User: How can a binder grip an exposed β-strand edge, where backbone groups need hydrogen bonds and greasy side chains lie among charged ones? The target is the GG-type lectin domain of human cell migration-inducing and hyaluronan-binding protein.

Target: GGYFFERSWGHRGVIVHVIDPKSGTVIHSDRFDTYRSKKESERLVQYLNAVPDGRILSVAVNDEGSRNLDDMARKAMTKLGSKHFLHLGFRHPWSFLTVKGNPSSSVEDHIEYHGHRGSAAARVFKLFQTEHGEYFNVSLSS

Starting 66-residue minibinder: MITVERYMFLFEDKTMILVFYKDEDGKILLIEIKSKEKLSEEEKELIKKVLKKVLKVEDFPVIFEE

This is the structural model for those sequences.
């Protein structure tokens, strides 16, 4: 069992799912329209900061997430283990999985366009274990 | 038509490439795992078992490329 989050295409911006590693269930989800407004970048930072250590974070860009993405949001994701969110550009696909407080646990894919919109997808897949040793996957396609 | 989907894949501190080959209905025909790091036979068997359980499909080959 597990999750394939392909529905991120339904809502523009940065899509976050918070997953309980003990049970493997989604606790909370939100969408941050960082294309539309810098206030959405501020809201994203506050949301990420409020997530307790140990929770799984599934984060993907749908359509566009960079136009009003501020430096604080870019740095917050870097602290979570992202190597490429700092350089997220216009219409770049980006997918990221991490554990809050354990940035080395992260896996990330980022497709950088130069000039024209492409059609490639950023895709990540990671296996996790519940507290009972049962495996589940989380995967993203942007 | 065969769809090829390539994922950045992390398992036990090793980052790999996971490639799904799917038919038009989304059925997995083959999984290919590409690793720059050498995998032991025990690691390969574990990955294969876990993927089949997690994906709830037993009838596809898994090929490792190192």
């Amino acid at each position: 069992g597990g999750y394939f989050f392909e529905r991120s295409w339904g809502h523009r911006g940065v899509i976050v799912h918070v997953i309980d590693p003990k049970s493997g269930t989604v606790i909370h989800s939100d969408r941050f329209d960082t294309y539309r407004s810098k206030k959405e970048s501020e809201r994203l930072v506050q949301y990420l900061n409020a997530v307790p250590d140990g929770r799984i974070l599934s984060v993907a860009v749908n359509d566009e997430g960079s136009r009003n993405l501020d430096d604080m949001a870019r740095k917050a994701m870097t602290k979570l283990g992202s190597k490429h969110f700092l350089h997220l550009g216009f219409r770049h696909p980006w997918s990221f999985l991490t554990v809050k407080g354990n940035p080395s646990s992260s896996v990330e894919d980022h497709i950088e366009y130069h000039g024209h919109r492409g059609s490639a997808a950023a895709r990540v897949f990671k296996l996790f274990q519940t507290e009972h040793g049962e495996y589940f996957n989380v995967s993203l396609s942007s | 038509m065969i769809t090829v989907e390539r994922y950045m894949f992390l398992f036990e501190d090793k980052t790999m490439i996971l490639v799904f080959y799917k038919d038009e209905d989304g059925k997995i025909l083959l999984i290919e795992i590409k690793s720059k790091e050498k995998l032991s036979e025990e690691e390969k068997e574990l990955i294969k078992k876990v993927l089949k359980k997690v994906l709830k499909v037993e009838d596809f080959p898994v090929i490792f490329e190192e």

Model: This binder pairs its first strand with the target's, around target Arg123 and Phe125, while its second strand and helix cover neighbouring side chains. All structures and binding effects here are computed, not measured.

User: Would Met1→Gly, Phe9→Met and Leu10→Gln together mature affinity?

Model: No, predicted affinity stays flat, so the start remains the running best. In the binder's first strand, Gln10 adds hydrogen bonds to target Ser106, Lys126 and Leu127, but Met9 loses phenylalanine's contact with target Leu127. Gain and loss may cancel. Binder position 1 has no lasting contact either way.

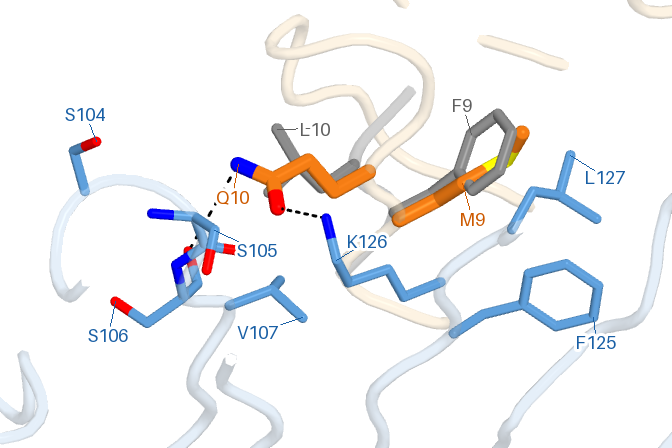
Leu10→Gln and Phe9→Met, old side chains gray and new orange, with target Ser106, Phe125, Lys126 and Leu127 in blue. The close-ups each come from a single predicted structure, whose polar contacts are dashed; the text counts only contacts that most of the models share.

User: What affinity change is expected from Phe9→Met, Leu10→Gln and Glu32→Lys?

Model: None to speak of is predicted, and the start stays. Binder Gln10 again gains hydrogen bonds while Met9 misses target Leu127. The charge reversal, in the third strand, lies outside the interface.

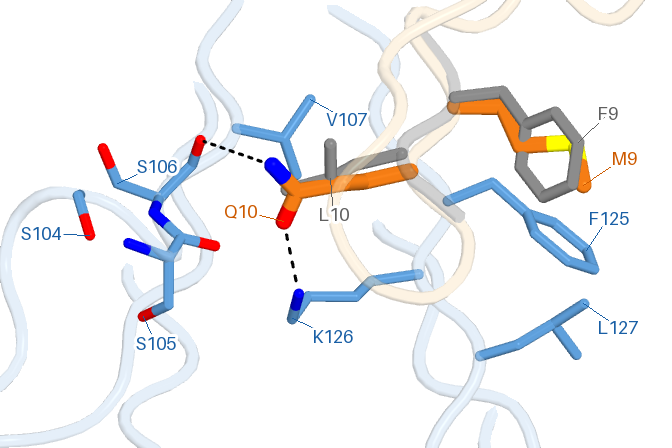
Leu10→Gln and Phe9→Met beside target Val107, Phe125 and Lys126.

User: How would Phe9→Met, Leu10→Gln and Ile47→Leu affect binding?

Model: Negligibly, by prediction, so none is kept. The same strand trade recurs, and Leu47 in the binder's helix only grazes target Leu127, where isoleucine had no lasting contact.

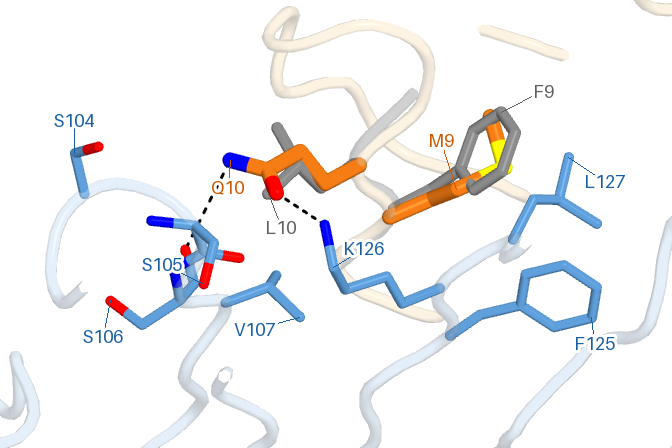
Leu10→Gln and Phe9→Met near target Ser106, Phe125 and Leu127.

User: Would one anticipate weaker binding with Tyr7→Met, Leu10→Ser and Leu55→Trp?

Model: Yes, far weaker binding is predicted, and the variant is dropped. Binder Met7 loses tyrosine's contacts with target Val124 and Ser139, and helix residue 55 shifts from target Phe4 to Phe125. Binder Ser10 does gain a hydrogen bond to target Lys126. No single mutation can be blamed.

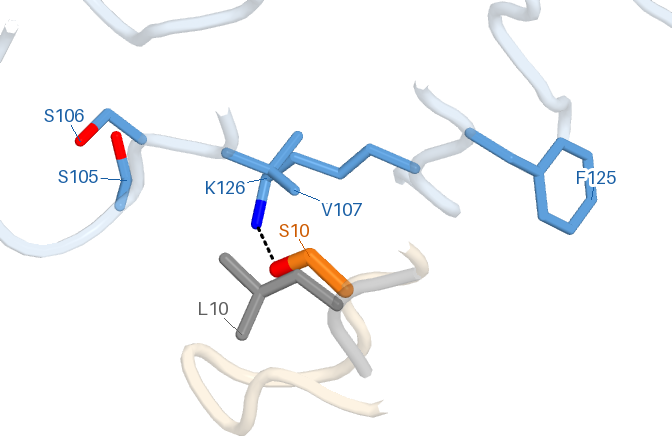
Leu10→Ser beside target Val107 and Lys126.

User: Would Phe9→Ile count as affinity-maturing?

Model: No, it sharply erodes predicted affinity and is discarded. Isoleucine touches target Phe125 but not Leu127, and binder Leu10 loses its backbone hydrogen bond to target Phe125. The shorter, branched side chain seemingly cannot bridge that patch, unsettling the strand pairing.

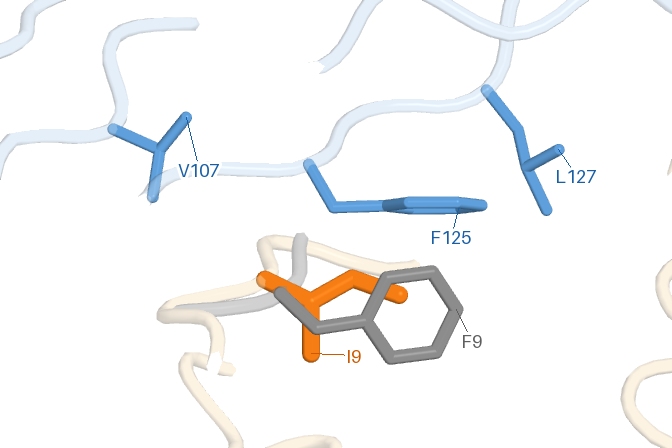
Phe9→Ile with target Phe125 and Leu127.

User: What is the expected affinity change for Leu10→Gln alone?

Model: A predicted increase, making this the running best. Leucine lay against target Ser105, Val107 and Lys126. Glutamine still meets Val107, but also hydrogen-bonds to Lys126 and the Ser106 backbone, while backbone pairing extends to target Leu127. An amide apparently suits this polar spot, and Phe9→Met probably masked the benefit earlier.

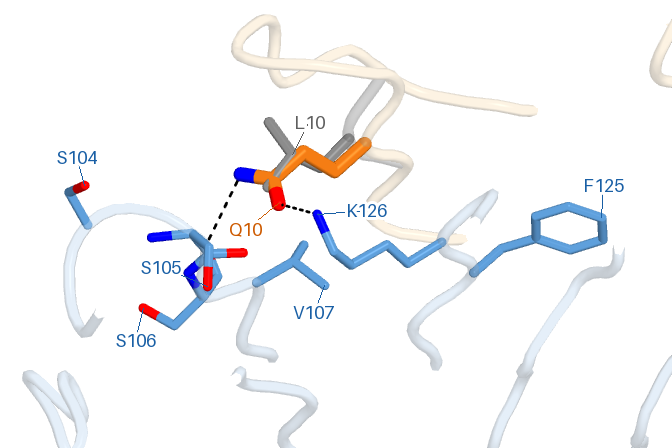
Leu10→Gln among target Ser106, Val107 and Lys126.

User: How would you describe the impact of Leu18→Met?

Model: Slightly positive for modelled binding, and it is carried forward. Both side chains reach target Phe125 from the second strand, so the contacts don't explain the gain.

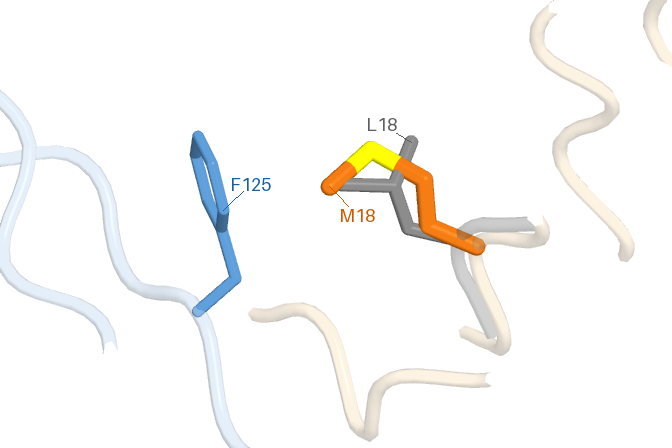
Leu18→Met beside target Phe125.

User: Would the Tyr7→Glu variant bind less well than the running best?

Model: Yes, much weaker binding is expected, so tyrosine stays. Glutamate still touches target Arg123 and Phe125 but loses Val124, and forms no salt bridge with the arginine. The broad ring probably covers this surface better than a small charged group.

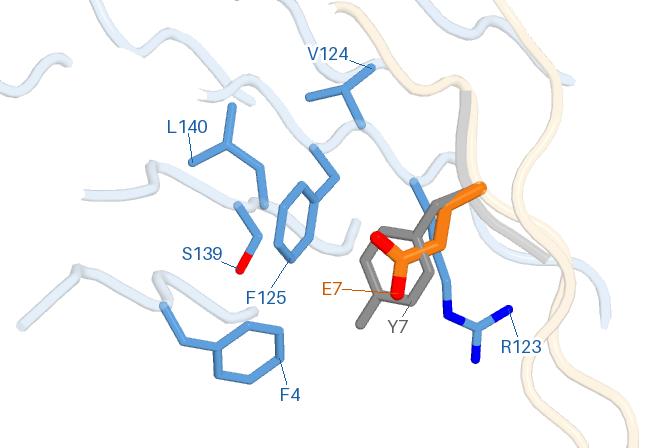
Tyr7→Glu with target Arg123, Val124 and Phe125.

User: Do Glu12→Arg, Lys53→Arg and Glu66→Asp mature affinity?

Model: Yes, slightly, in the prediction, and all three are kept. Binder loop residue 12 now brushes target Tyr135 as well as Lys126, and helix residue 53 brushes target Glu134 as well as Gly1. Binder residue 66 stays off the interface. These faint contacts don't reveal which mutation helps.

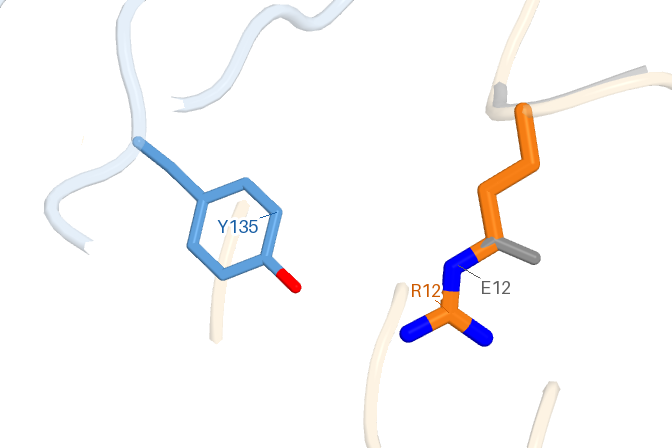
Glu12→Arg near target Tyr135.

User: What should Lys48→Glu do to affinity?

Model: Nothing notable is predicted, and it is not adopted. Neither side chain at this helix position holds a contact with the target.

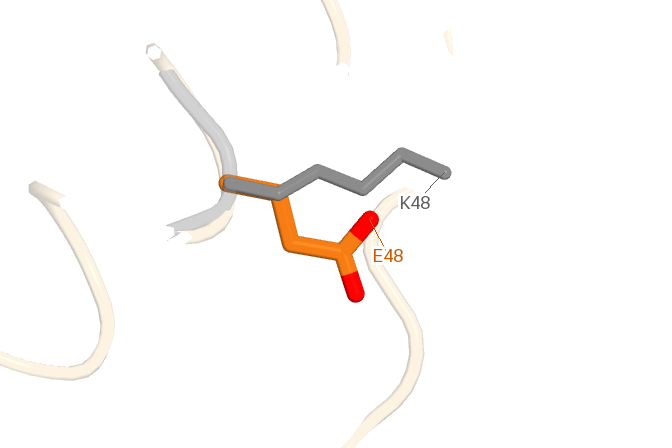
Lys48→Glu, with no target residue close enough to draw.

User: What impact does Phe9→Met have by itself?

Model: A negative one on computed binding, so phenylalanine remains. Methionine keeps target Phe125 but loses Leu127, as isoleucine did, and the salt bridge from binder Arg6 to target Asp109 disappears. This supports the idea that the ring is needed to span both hydrophobic residues.

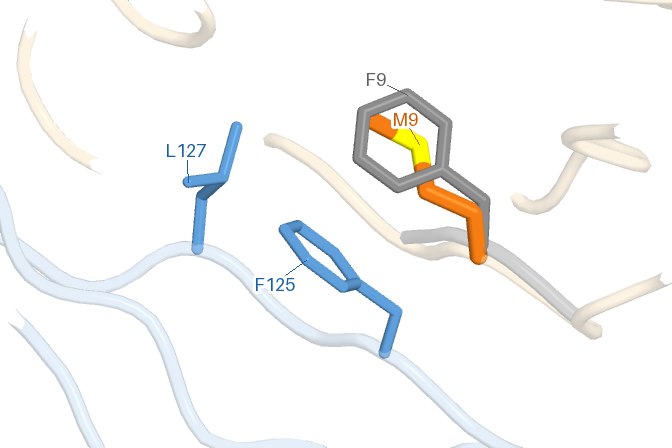
Phe9→Met with target Phe125 and Leu127.

User: Should one anticipate weaker binding from Val54→Asn?

Model: Yes, the prediction is weaker, and valine stays. From the helix, valine nestles against target Leu127, Tyr135, Phe136 and Asn137. Asparagine trades that for hydrogen bonds to target Asn137 and the backbones of Gly1 and Tyr135, which probably cannot repay the lost nonpolar contact and the cost of shedding water.

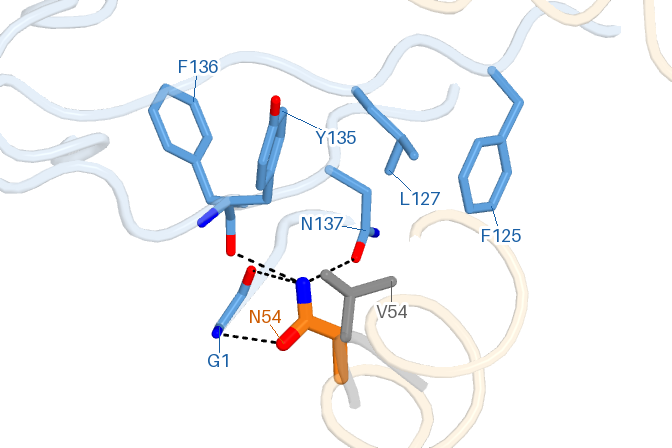
Val54→Asn among target Gly1, Leu127, Tyr135 and Asn137.

User: Is Phe20→Ile an affinity-maturing mutation?

Model: No, modelled affinity stays level, and the running best is unchanged. This second-strand position loses contact with target Phe125, suggesting that its share of the grip is small.

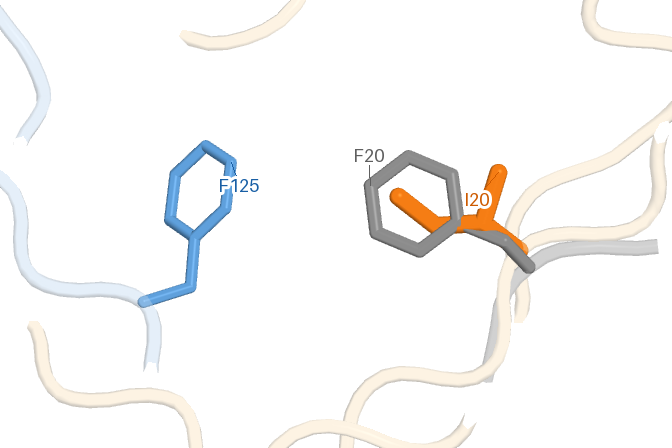
Phe20→Ile near target Phe125.

User: What change in affinity is expected for Phe11→Trp?

Model: A slight predicted decrease, so it is left out. Phenylalanine reaches both target Leu127 and Tyr135 from the first strand, whereas tryptophan keeps only Leu127. The larger ring may fit less neatly.

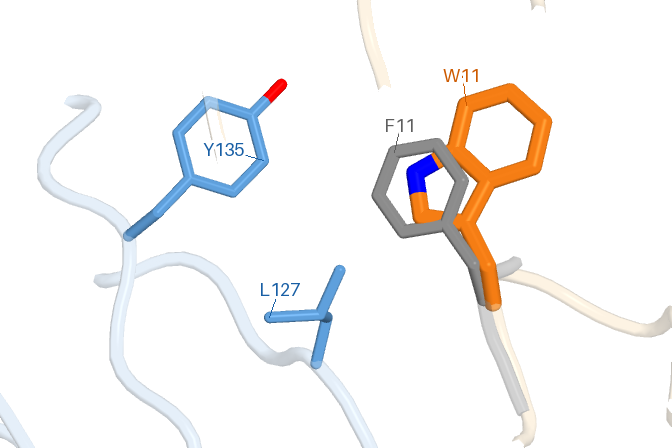
Phe11→Trp beside target Leu127 and Tyr135.

User: How would Phe20→Met influence binding?

Model: The computed effect is negligible, and it is not retained. Methionine touches target Phe125 as the ring did, again suggesting a tolerant position.

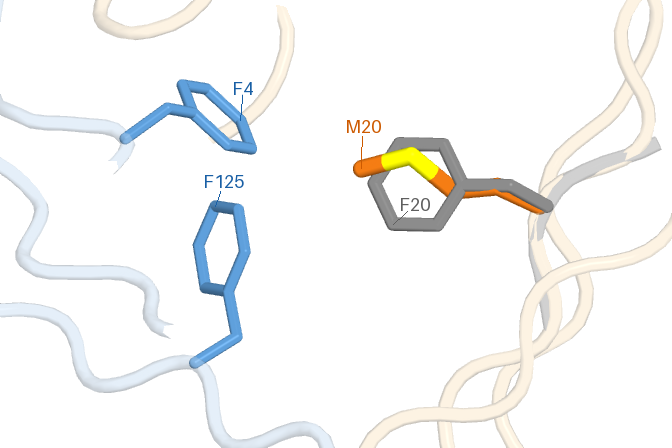
Phe20→Met with target Phe4 and Phe125.

User: Would the Arg12→Met variant bind less well?

Model: No, comparable binding is predicted, and arginine stays. Methionine gives up the fleeting contacts with target Lys126 and Tyr135, so these appear to contribute little.

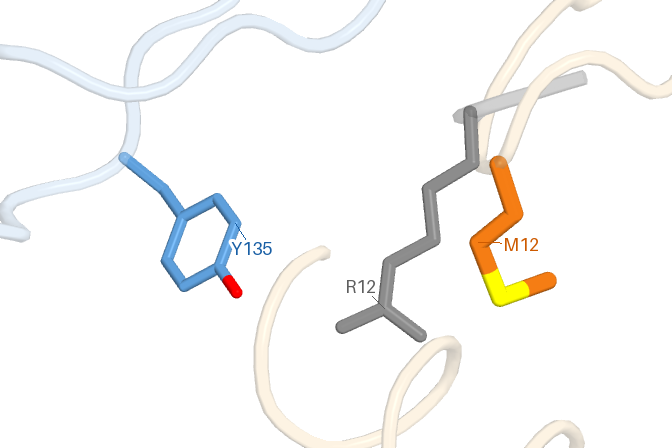
Arg12→Met near target Tyr135.

User: Would Tyr7→Arg, Met16→Phe and Leu51→Phe mature affinity?

Model: No, predicted affinity falls steeply, and none is kept. Binder Arg7 gains a salt bridge to target Glu6 and hydrogen bonds to Ser139 and Leu140, but loses Val124 and sits near the like-charged Arg123. Binder Phe51 adds target Leu127 to its Phe125 contact, while binder position 16 remains off the interface. Losing tyrosine is a plausible cause, though it is not isolated here.

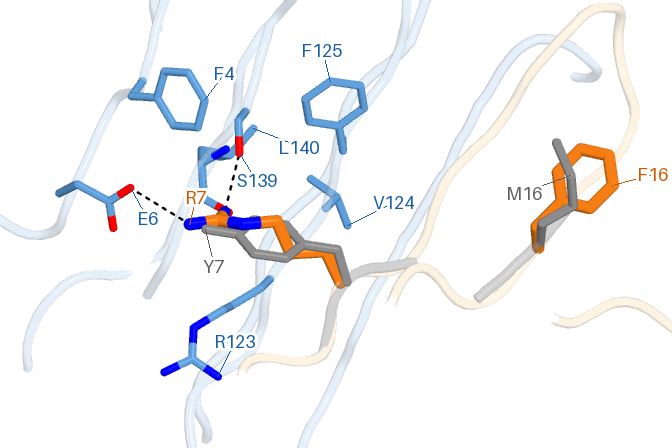
Tyr7→Arg and Met16→Phe with target Glu6, Arg123, Val124 and Phe125.

User: What is the expected affinity change for Met8→Lys?

Model: Essentially none is predicted, so methionine remains. Lysine preserves the backbone pairing with target Arg123 and Phe125, and adds a hydrogen bond to the Glu108 backbone and a salt bridge to Asp109. However, binder Arg6 loses its own bridge to that aspartate, so one may simply replace the other.

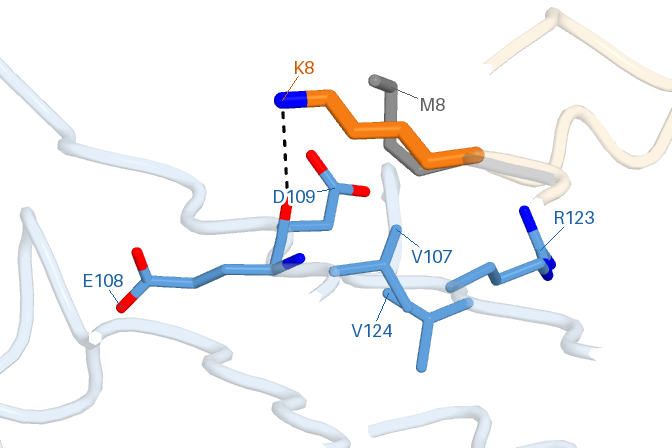
Met8→Lys beside target Glu108, Asp109 and Arg123.

User: Which design is best overall?

Model: The one carrying Leu10→Gln, Leu18→Met, Glu12→Arg, Lys53→Arg and Glu66→Asp. It is predicted to bind far better than the start, with a confidently modelled interface.

Final sequence: MITVERYMFQFRDKTMIMVFYKDEDGKILLIEIKSKEKLSEEEKELIKKVLKRVLKVEDFPVIFED

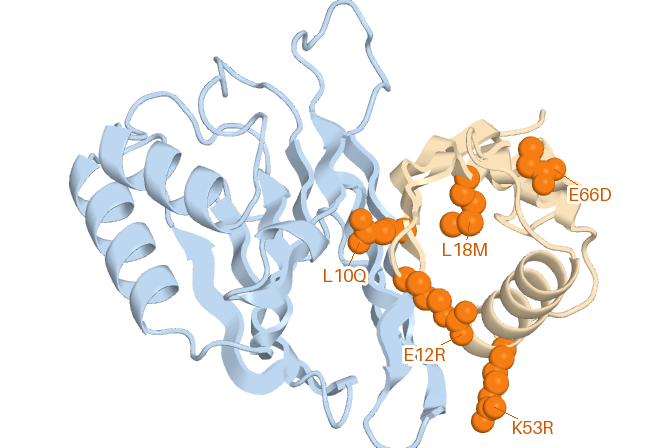
The final complex, target pale blue and binder pale orange, with side chains that differ from the start as orange spheres.

User: What does this target want from a binder?

Model: The predictions favor a strand whose positions 8 and 10 pair with the backbone of target Arg123, Phe125 and Leu127. Along it, they favor aromatic rings: binder Tyr7 across target Arg123 to Phe125, binder Phe9 across target Phe125 and Leu127, and binder Phe11 across target Leu127 and Tyr135. On the strand's other face, binder Gln10 supplies an amide for target Ser106 and Lys126.

Nonpolar support comes from binder Val54 beside target Leu127 and Tyr135, and from binder Met18, slightly preferred to leucine, on target Phe125. Binder positions 8, 12, 20 and 48 tolerate the substitutions tried. The predictions argue against replacing the rings at 7 and 9, making 54 polar or, more mildly, enlarging 11. New hydrogen bonds seem to help only where the hydrophobic contacts survive.